Side-chain swaps in a minibinder against an AraC/XylS-type helix-turn-helix protein

The target was an HTH araC/xylS-type domain-containing protein from Solirubrobacterales.

Target sequence: MPAVRQATISQRTALYEDATEVVAREYASDLSLDEVARKIATSRRQLQRIYAEIGNTTFRDQLTQVRMERAAELLNQNGVTVREVANRVGYRQAAQFAKAFRVHHGMSPSEFRRR

Starting binder sequence: QEEEEEEAAERGRDFYKARARVKEELKETGLAEALSEDAYYAILAGVREFFFGPNADEQLEKADEAEQ

Co-folded model of the target and the binder:
């Protein structure tokens, strides 16, 4: 393999790992692609490229997935309302949260909690 | 204009090499685990500022566009 191509793949893989770490930490905020790119010291163009090439996904889809996985964990805890779970994972409107949750998990948040 | 684009692309490649080397050194010394995440990423932003100066976001965007 050409050393230049291998070094580029390694650099993009490292950038992707940095991006996912930032998303895992900051998913509950109003996080944007530009904010992640600035934080990990890359460009918006490069970040879109690494999401597509390394992650086989988009920033928006990865953010949604992280939020929905965390939401499922929170729904298993006592004393947390569906509205509070939505807020904790970055949704301002419980209706939008419930819609996204249903798309991602195949059932409503209330149904998921009863499983 | 092509010469300018090639210079931008080369600066970008040099920056990403430096960024990767700094990350490896932070891991090897244990600082990647010891630093707060904010401090860790501030160091990487410092590398970007060293390579591109105060207009780093714009200059890095140009470098990545030229790399195509």
């Amino acid at each position: 393999m050409p050393a230049v191509r291998q070094a580029t793949i390694s650099q993009r893989t490292a950038l992707y790992e940095d991006a996912t770490e930032v998303v895992a930490r900051e998913y509950a905020s109003d996080l944007s692609l530009d904010e992640v790119a600035r934080k990990i010291a890359t460009s918006r163009r490069q970040l879109q490229r690494i999401y597509a090439e390394i992650g086989n996904t988009t920033f928006r889809d990865q953010l949604t997935q992280v939020r929905m996985e965390r939401a499922a964990e929170l729904l298993n805890q006592n004393g947390v309302t569906v509205r509070e779970v939505a807020n904790r994972v970055g949704y301002r409107q419980a209706a939008q949260f419930a819609k996204a949750f249903r798309v991602h998990h195949g059932m409503s948040p209330s149904e998921f909690r009863r499983r | 204009q092509e010469e300018e684009e090639e210079e931008a692309a080369e600066r970008g490649r040099d920056f990403y090499k430096a960024r990767a080397r700094v990350k490896e050194e932070l891991k090897e010394t244990g600082l990647a685990e010891a630093l707060s995440e904010d401090a860790y990423y501030a160091i990487l932003a410092g590398v970007r500022e060293f390579f591109f100066g105060p207009n780093a976001d714009e200059q890095l965007e140009k470098a990545d566009e030229a790399e195509q």

All structures and binding effects described here came from computation, and none was measured.

In round 1, swapping the binder's glutamate 61 to tryptophan greatly decreased its predicted affinity. Glu61, in helix 3, had rested against target Ser43 and hydrogen-bonded to the backbone of Arg44. The bulky indole leaned on target Arg45 instead, and binder Arg48 lost its hydrogen bond to the backbone of target Arg38. These lost polar contacts may explain the drop. The starting design remained the reference.

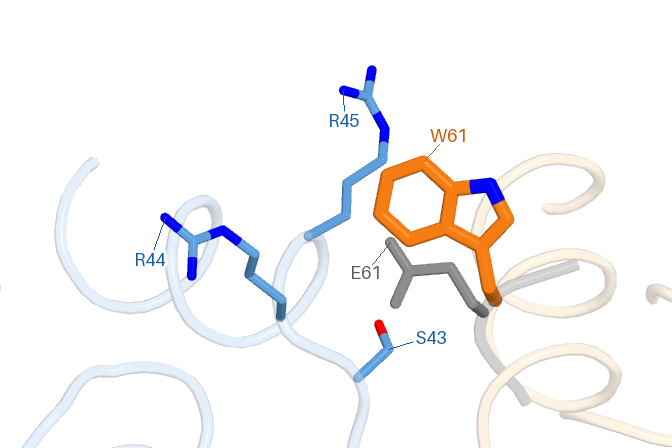
Glutamate 61 to tryptophan beside target Ser43, Arg44 and Arg45, with the old side chain gray, the new one orange and target residues blue. These views use one predicted model apiece and draw its polar contacts as dashes; the text follows the consensus of the predictions, so the two can differ.

In round 2, glutamate 37 to arginine yielded a binder predicted to grip the target more firmly. Glu37, in helix 2, had formed a salt bridge with target Arg25 but sat close to the like-charged Glu21. Arginine paired with Glu21 and still lay against Arg25, while binder Tyr41 gained packing on Glu21. Turning that repulsion into an attraction probably helped. This design became the reference.

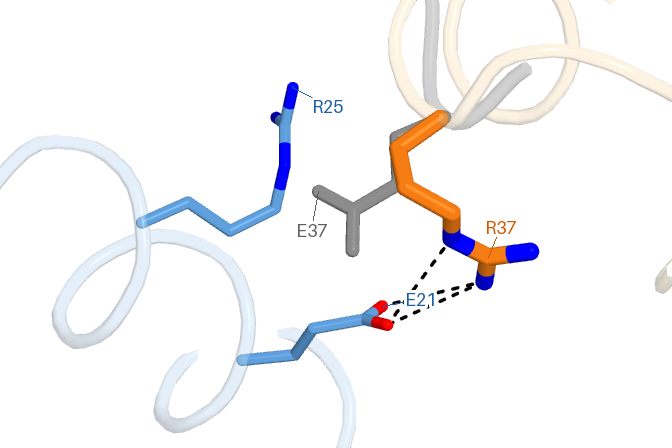
Glutamate 37 to arginine, with target Glu21 and Arg25.

Following tyrosine 41 to phenylalanine in round 3, the binder was expected to bind about as tightly as the reference. Without its hydroxyl, this helix 2 ring lost a hydrogen bond to target Glu21, along with contact with Lys39, but stayed against Asp18, Glu21, Val22 and Ile40. The hydroxyl thus appeared dispensable. The swap was not retained.

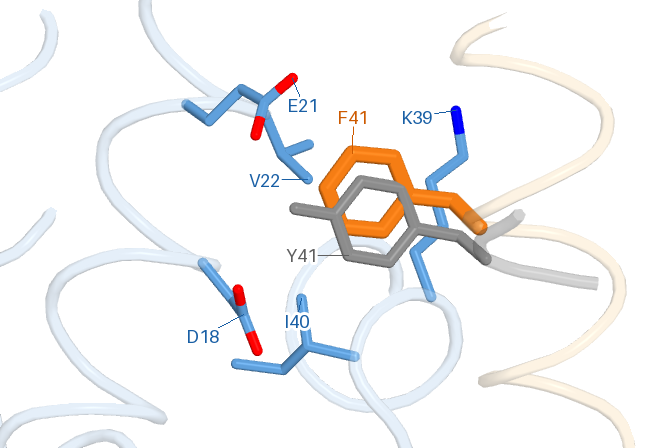
Tyrosine 41 to phenylalanine among target Asp18, Glu21, Val22, Lys39 and Ile40.

Round 4 combined tyrosine 41 to phenylalanine, leucine 60 to glutamate and aspartate 64 to glutamate, and predicted affinity was sharply reduced. In helix 3, Glu60 placed a charge where leucine had covered target Thr42, although it hydrogen-bonded to that residue. Glu64 reached target Gln46 and Arg49 but gave up the aspartate's hydrogen bond to Ser43. Since Phe41 alone had been neutral, the helix 3 swaps were the likelier cause, though their effects could not be separated.

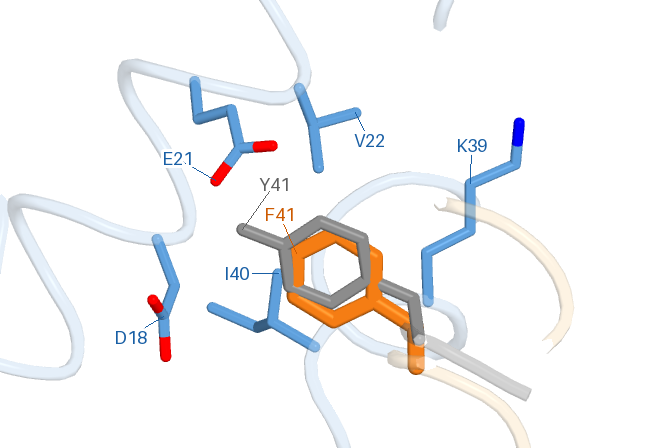
Tyrosine 41 to phenylalanine, with target Asp18, Glu21, Val22, Lys39 and Ile40.

In round 5, introducing arginine 19 to tyrosine, tyrosine 41 to phenylalanine and aspartate 57 to glutamate increased the binder's computed affinity. Tyr19, in helix 1, kept the arginine's packing on target Leu15 and its hydrogen bond to the Ile40 backbone, and replaced the salt bridge to Asp18 with a hydrogen bond. Binder Ala20 settled against target Gln11, and binder Lys23 gained a salt bridge to Glu17. Phe41 sat as in round 3, and residue 57 only grazed target Arg38 in either form. Tyr19 was therefore a plausible contributor, but it was not tested alone. All three swaps were carried into the new reference.

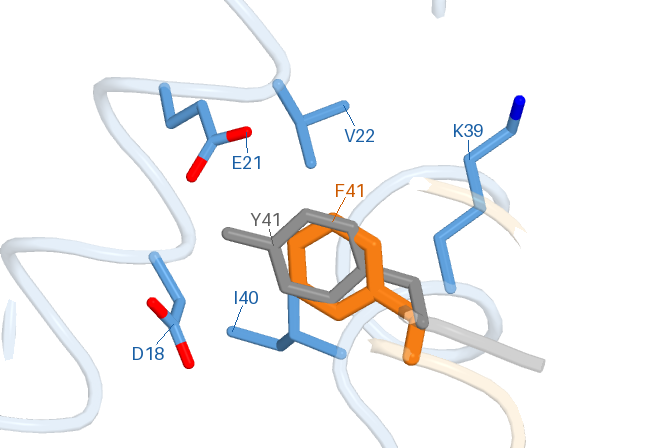
Tyrosine 41 to phenylalanine, shown against target Asp18, Glu21, Val22, Lys39 and Ile40.

Round 6 swapped aspartate 14 to asparagine, tyrosine 19 to arginine and arginine 37 to isoleucine, yielding a binder with a weaker predicted grip. Residue 14 had no lasting contact with the target before or after. Arg19 restored the salt bridge to target Asp18, whereas Ile37 touched Glu21 and Arg25 without being able to pair with either. The loss could have come from position 19, position 37 or both, and the reference was kept.

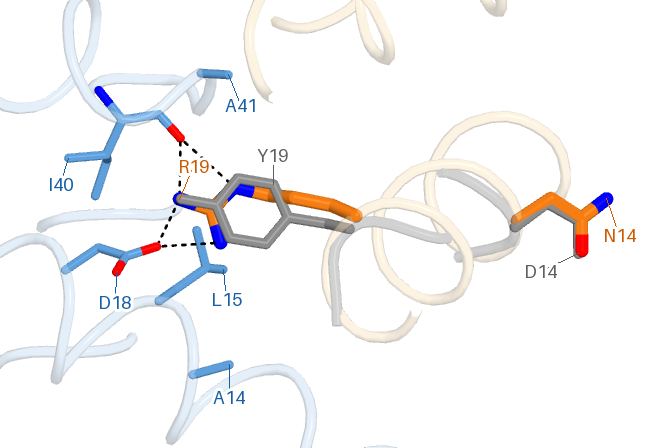
Tyrosine 19 to arginine and aspartate 14 to asparagine, with target Ala14, Leu15, Asp18, Ile40 and Ala41.

Following tyrosine 16 to glutamate in round 7, the binder was predicted to bind far less tightly. Tyr16, in helix 1, had lain against target Leu15 and Gln46 and hydrogen-bonded to Thr42. Glutamate instead bonded to target Gln6 and Ser10 as the binder shifted, and binder Tyr19 came away from Leu15 and Ile40. A smaller, charged side chain apparently could not hold helix 1 in place.

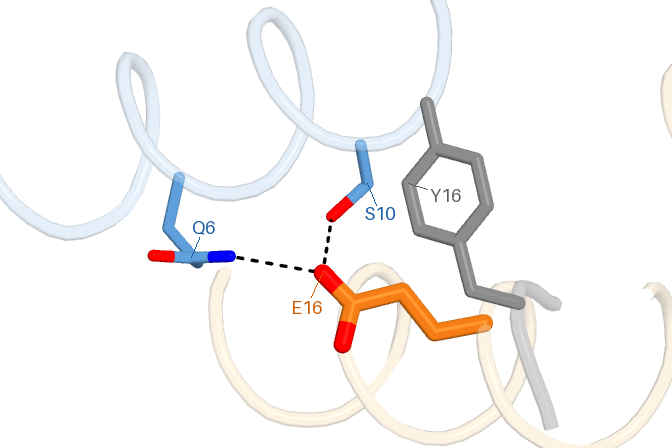
Tyrosine 16 to glutamate near target Gln6 and Ser10, with the old binder laid onto the new pose.

After round 8, which brought together tyrosine 16 to phenylalanine, phenylalanine 41 to alanine and glutamate 65 to glutamine, modelled affinity was greatly reduced. The binder docked differently, with Phe16 on target Thr13 and Ala14. Ala41 made only glancing contact, and Gln65, in helix 3, lost the glutamate's salt bridge to target Arg45. A hydroxyl, a ring and a charge had been removed together, so no one loss could be held responsible.

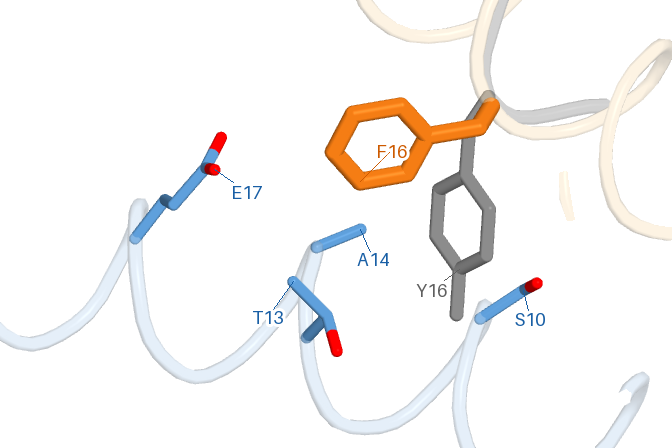
Tyrosine 16 to phenylalanine near target Ser10, Thr13, Ala14 and Glu17, with the old binder laid onto the new pose.

In round 9, swapping phenylalanine 41 to glutamine left predicted affinity essentially unchanged. Glutamine traded the ring's packing on target Asp18, Glu21, Val22 and Ile40 for contact with Lys39, and binder Arg37 lost its salt bridge to Glu21. Binder Tyr19 and Asp64 gained packing on target Asp18 and Arg45, respectively, but the contacts did not clearly explain why so little changed. A ring seemed unnecessary here, although the reference retained Phe41.

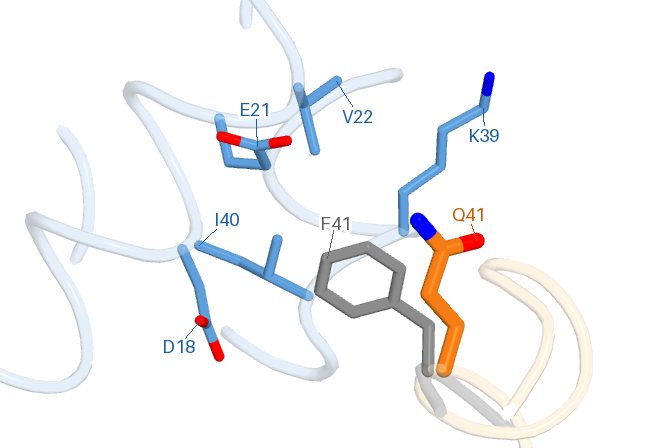
Phenylalanine 41 to glutamine among target Asp18, Glu21, Val22, Lys39 and Ile40.

In round 10, tyrosine 19 to tryptophan yielded a binder expected to grip much less firmly. No reliable binding arrangement emerged, so new contacts could not be read. Tyrosine and arginine had each bonded to both target Asp18 and the Ile40 backbone while covering Leu15. The wider indole may have been unable to do the same.

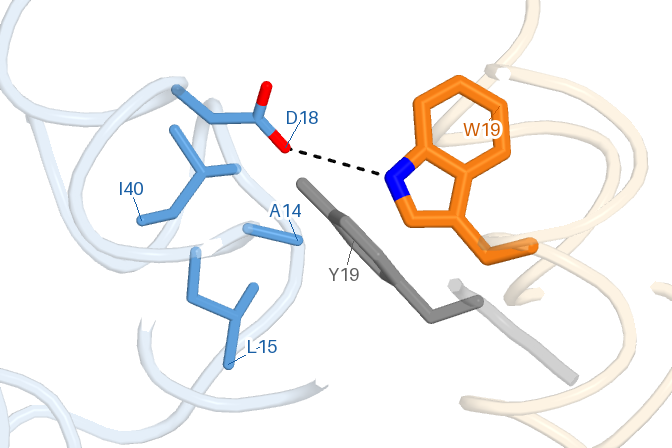
Tyrosine 19 to tryptophan, with target Ala14, Leu15, Asp18 and Ile40.

Following alanine 45 to serine in round 11, the binder was predicted to bind about as tightly as the reference. Both small side chains, in helix 2, only brushed target Ala41, so the added hydroxyl probably had little to engage. The salt bridge between binder Glu65 and target Arg45 disappeared without evident cost. The reference kept its alanine.

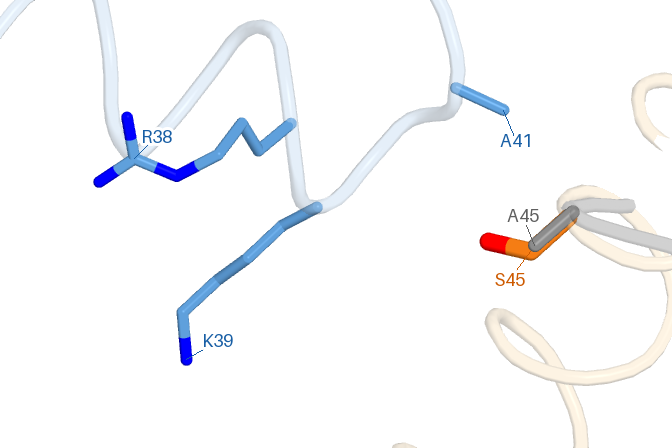
Alanine 45 to serine near target Arg38, Lys39 and Ala41.

Computed affinity after leucine 60 to isoleucine, in round 12, was sharply reduced. Leucine had rested on target Thr42, and with its isomer the complex could not be modelled with confidence. Isoleucine is similarly hydrophobic but branches nearer the backbone and is less favorable in helices, so side-chain shape or the stability of helix 3 may have mattered.

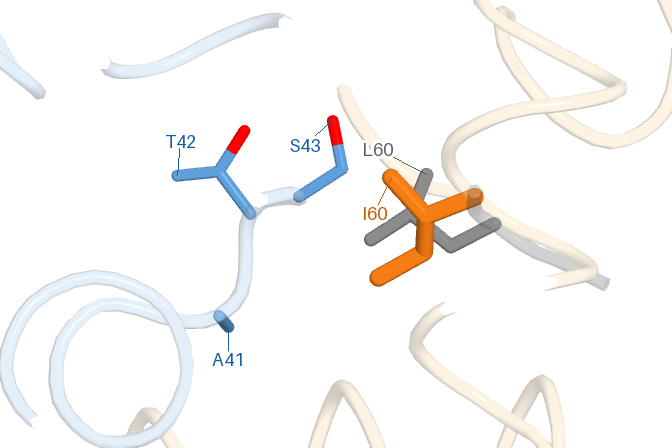
Leucine 60 to isoleucine, with target Ala41, Thr42 and Ser43.

In round 13, introducing arginine 37 to proline, leucine 60 to methionine and aspartate 64 to glutamate greatly decreased predicted affinity. The binder took up another position, in which Pro37 had lost the salt bridge to target Glu21 and Met60 had moved from Thr42 to Thr8, Gln11, Leu15 and Gln46. Glu64 paired with target Arg45 and Arg49 but left Ser43. The new contacts evidently did not compensate, and proline may also have disturbed helix 2.

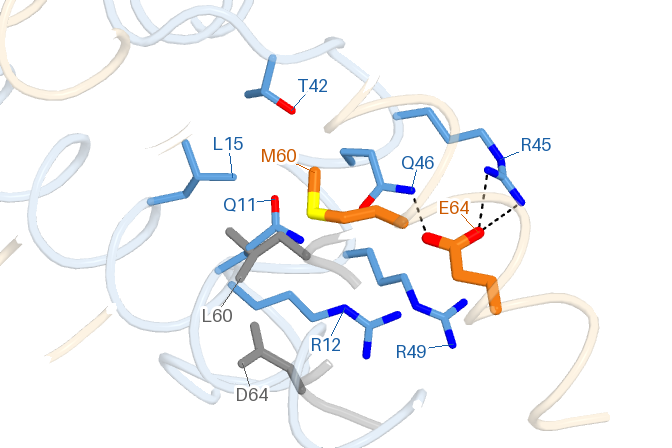
Aspartate 64 to glutamate and leucine 60 to methionine, with target Gln11, Arg12, Leu15, Thr42, Arg45, Gln46 and Arg49, and the old binder laid onto the new pose.

Round 14 swapped alanine 20 to leucine, aspartate 64 to threonine and glutamate 65 to glutamine, yielding a far weaker modelled grip. The binding arrangement again changed. Leu20 scarcely reached target Glu17, whereas alanine had fitted against Gln11. Thr64 bonded to target Arg12 and Gln46 rather than Ser43, and Gln65 made no lasting contact. Crowding at position 20 or the removal of negative charge beside target Arg45 and Arg49 could have been responsible.

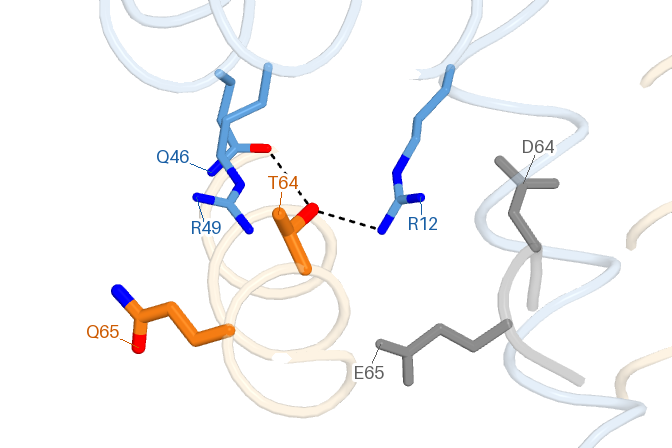
Aspartate 64 to threonine and glutamate 65 to glutamine, with target Arg12, Gln46 and Arg49, and the old binder laid onto the new pose.

Following tyrosine 16 to lysine, tyrosine 19 to phenylalanine and aspartate 64 to asparagine in round 15, the binder was expected to bind much less tightly. No dependable model of the complex was obtained. The swaps removed the ring that had covered target Leu15 and Gln46, the hydroxyl that had served Asp18 and the Ile40 backbone, and the charge beside Ser43. Their separate contributions remained unknown.

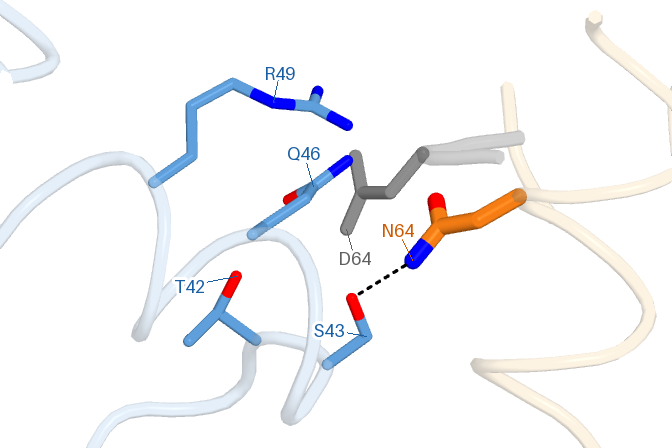
Aspartate 64 to asparagine, with target Thr42, Ser43, Gln46 and Arg49.

Predicted affinity after tyrosine 16 to asparagine, in round 16, was greatly reduced. Asparagine hydrogen-bonded to target Ser10 in place of the tyrosine's contacts with Leu15, Thr42 and Gln46. The binder slid, and its Tyr19 and Ala20 lost their footing much as in round 7. Because a neutral side chain reproduced the effect of glutamate, the missing tyrosine seemed more important than the added charge.

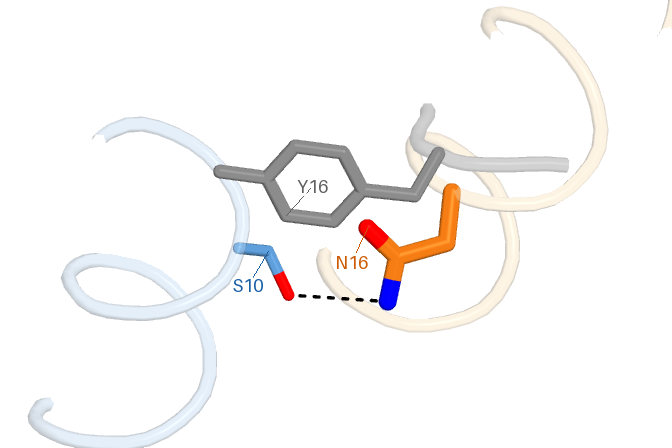
Tyrosine 16 to asparagine near target Ser10, with the old binder laid onto the new pose.

The best design overall was that of round 5, carrying Tyr19, Arg37, Phe41 and Glu57. Its interface was modelled with confidence, and it was predicted to bind far better than the starting design.

Final binder sequence: QEEEEEEAAERGRDFYKAYARVKEELKETGLAEALSRDAYFAILAGVREFFFGPNAEEQLEKADEAEQ

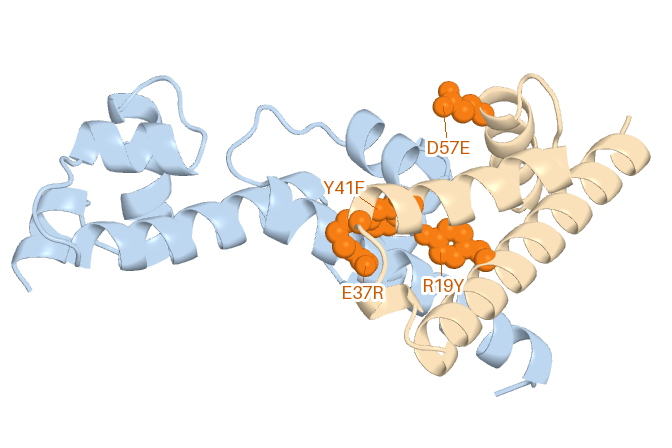
The whole final complex, with the target pale blue, the binder pale orange and the side chains that differ from the start as orange spheres.

The predictions favored a binder whose helix 1 presented Tyr16 to target Leu15, Thr42 and Gln46, together with a side chain at position 19 able to bond to both Asp18 and the Ile40 backbone. The best design used tyrosine there, with Lys23 paired to target Glu17 and Asp18. In helix 2, they favored arginine over glutamate at position 37, opposite target Glu21, while position 41 accepted tyrosine, phenylalanine or glutamine and position 45 accepted alanine or serine. In helix 3, they favored leucine at position 60 against target Thr42 and aspartate at position 64 beside Ser43, although the latter was only changed alongside other swaps. The swaps to avoid, on these predictions, were smaller polar residues at position 16, tryptophan at 19 or 61, and even the seemingly conservative isoleucine at 60.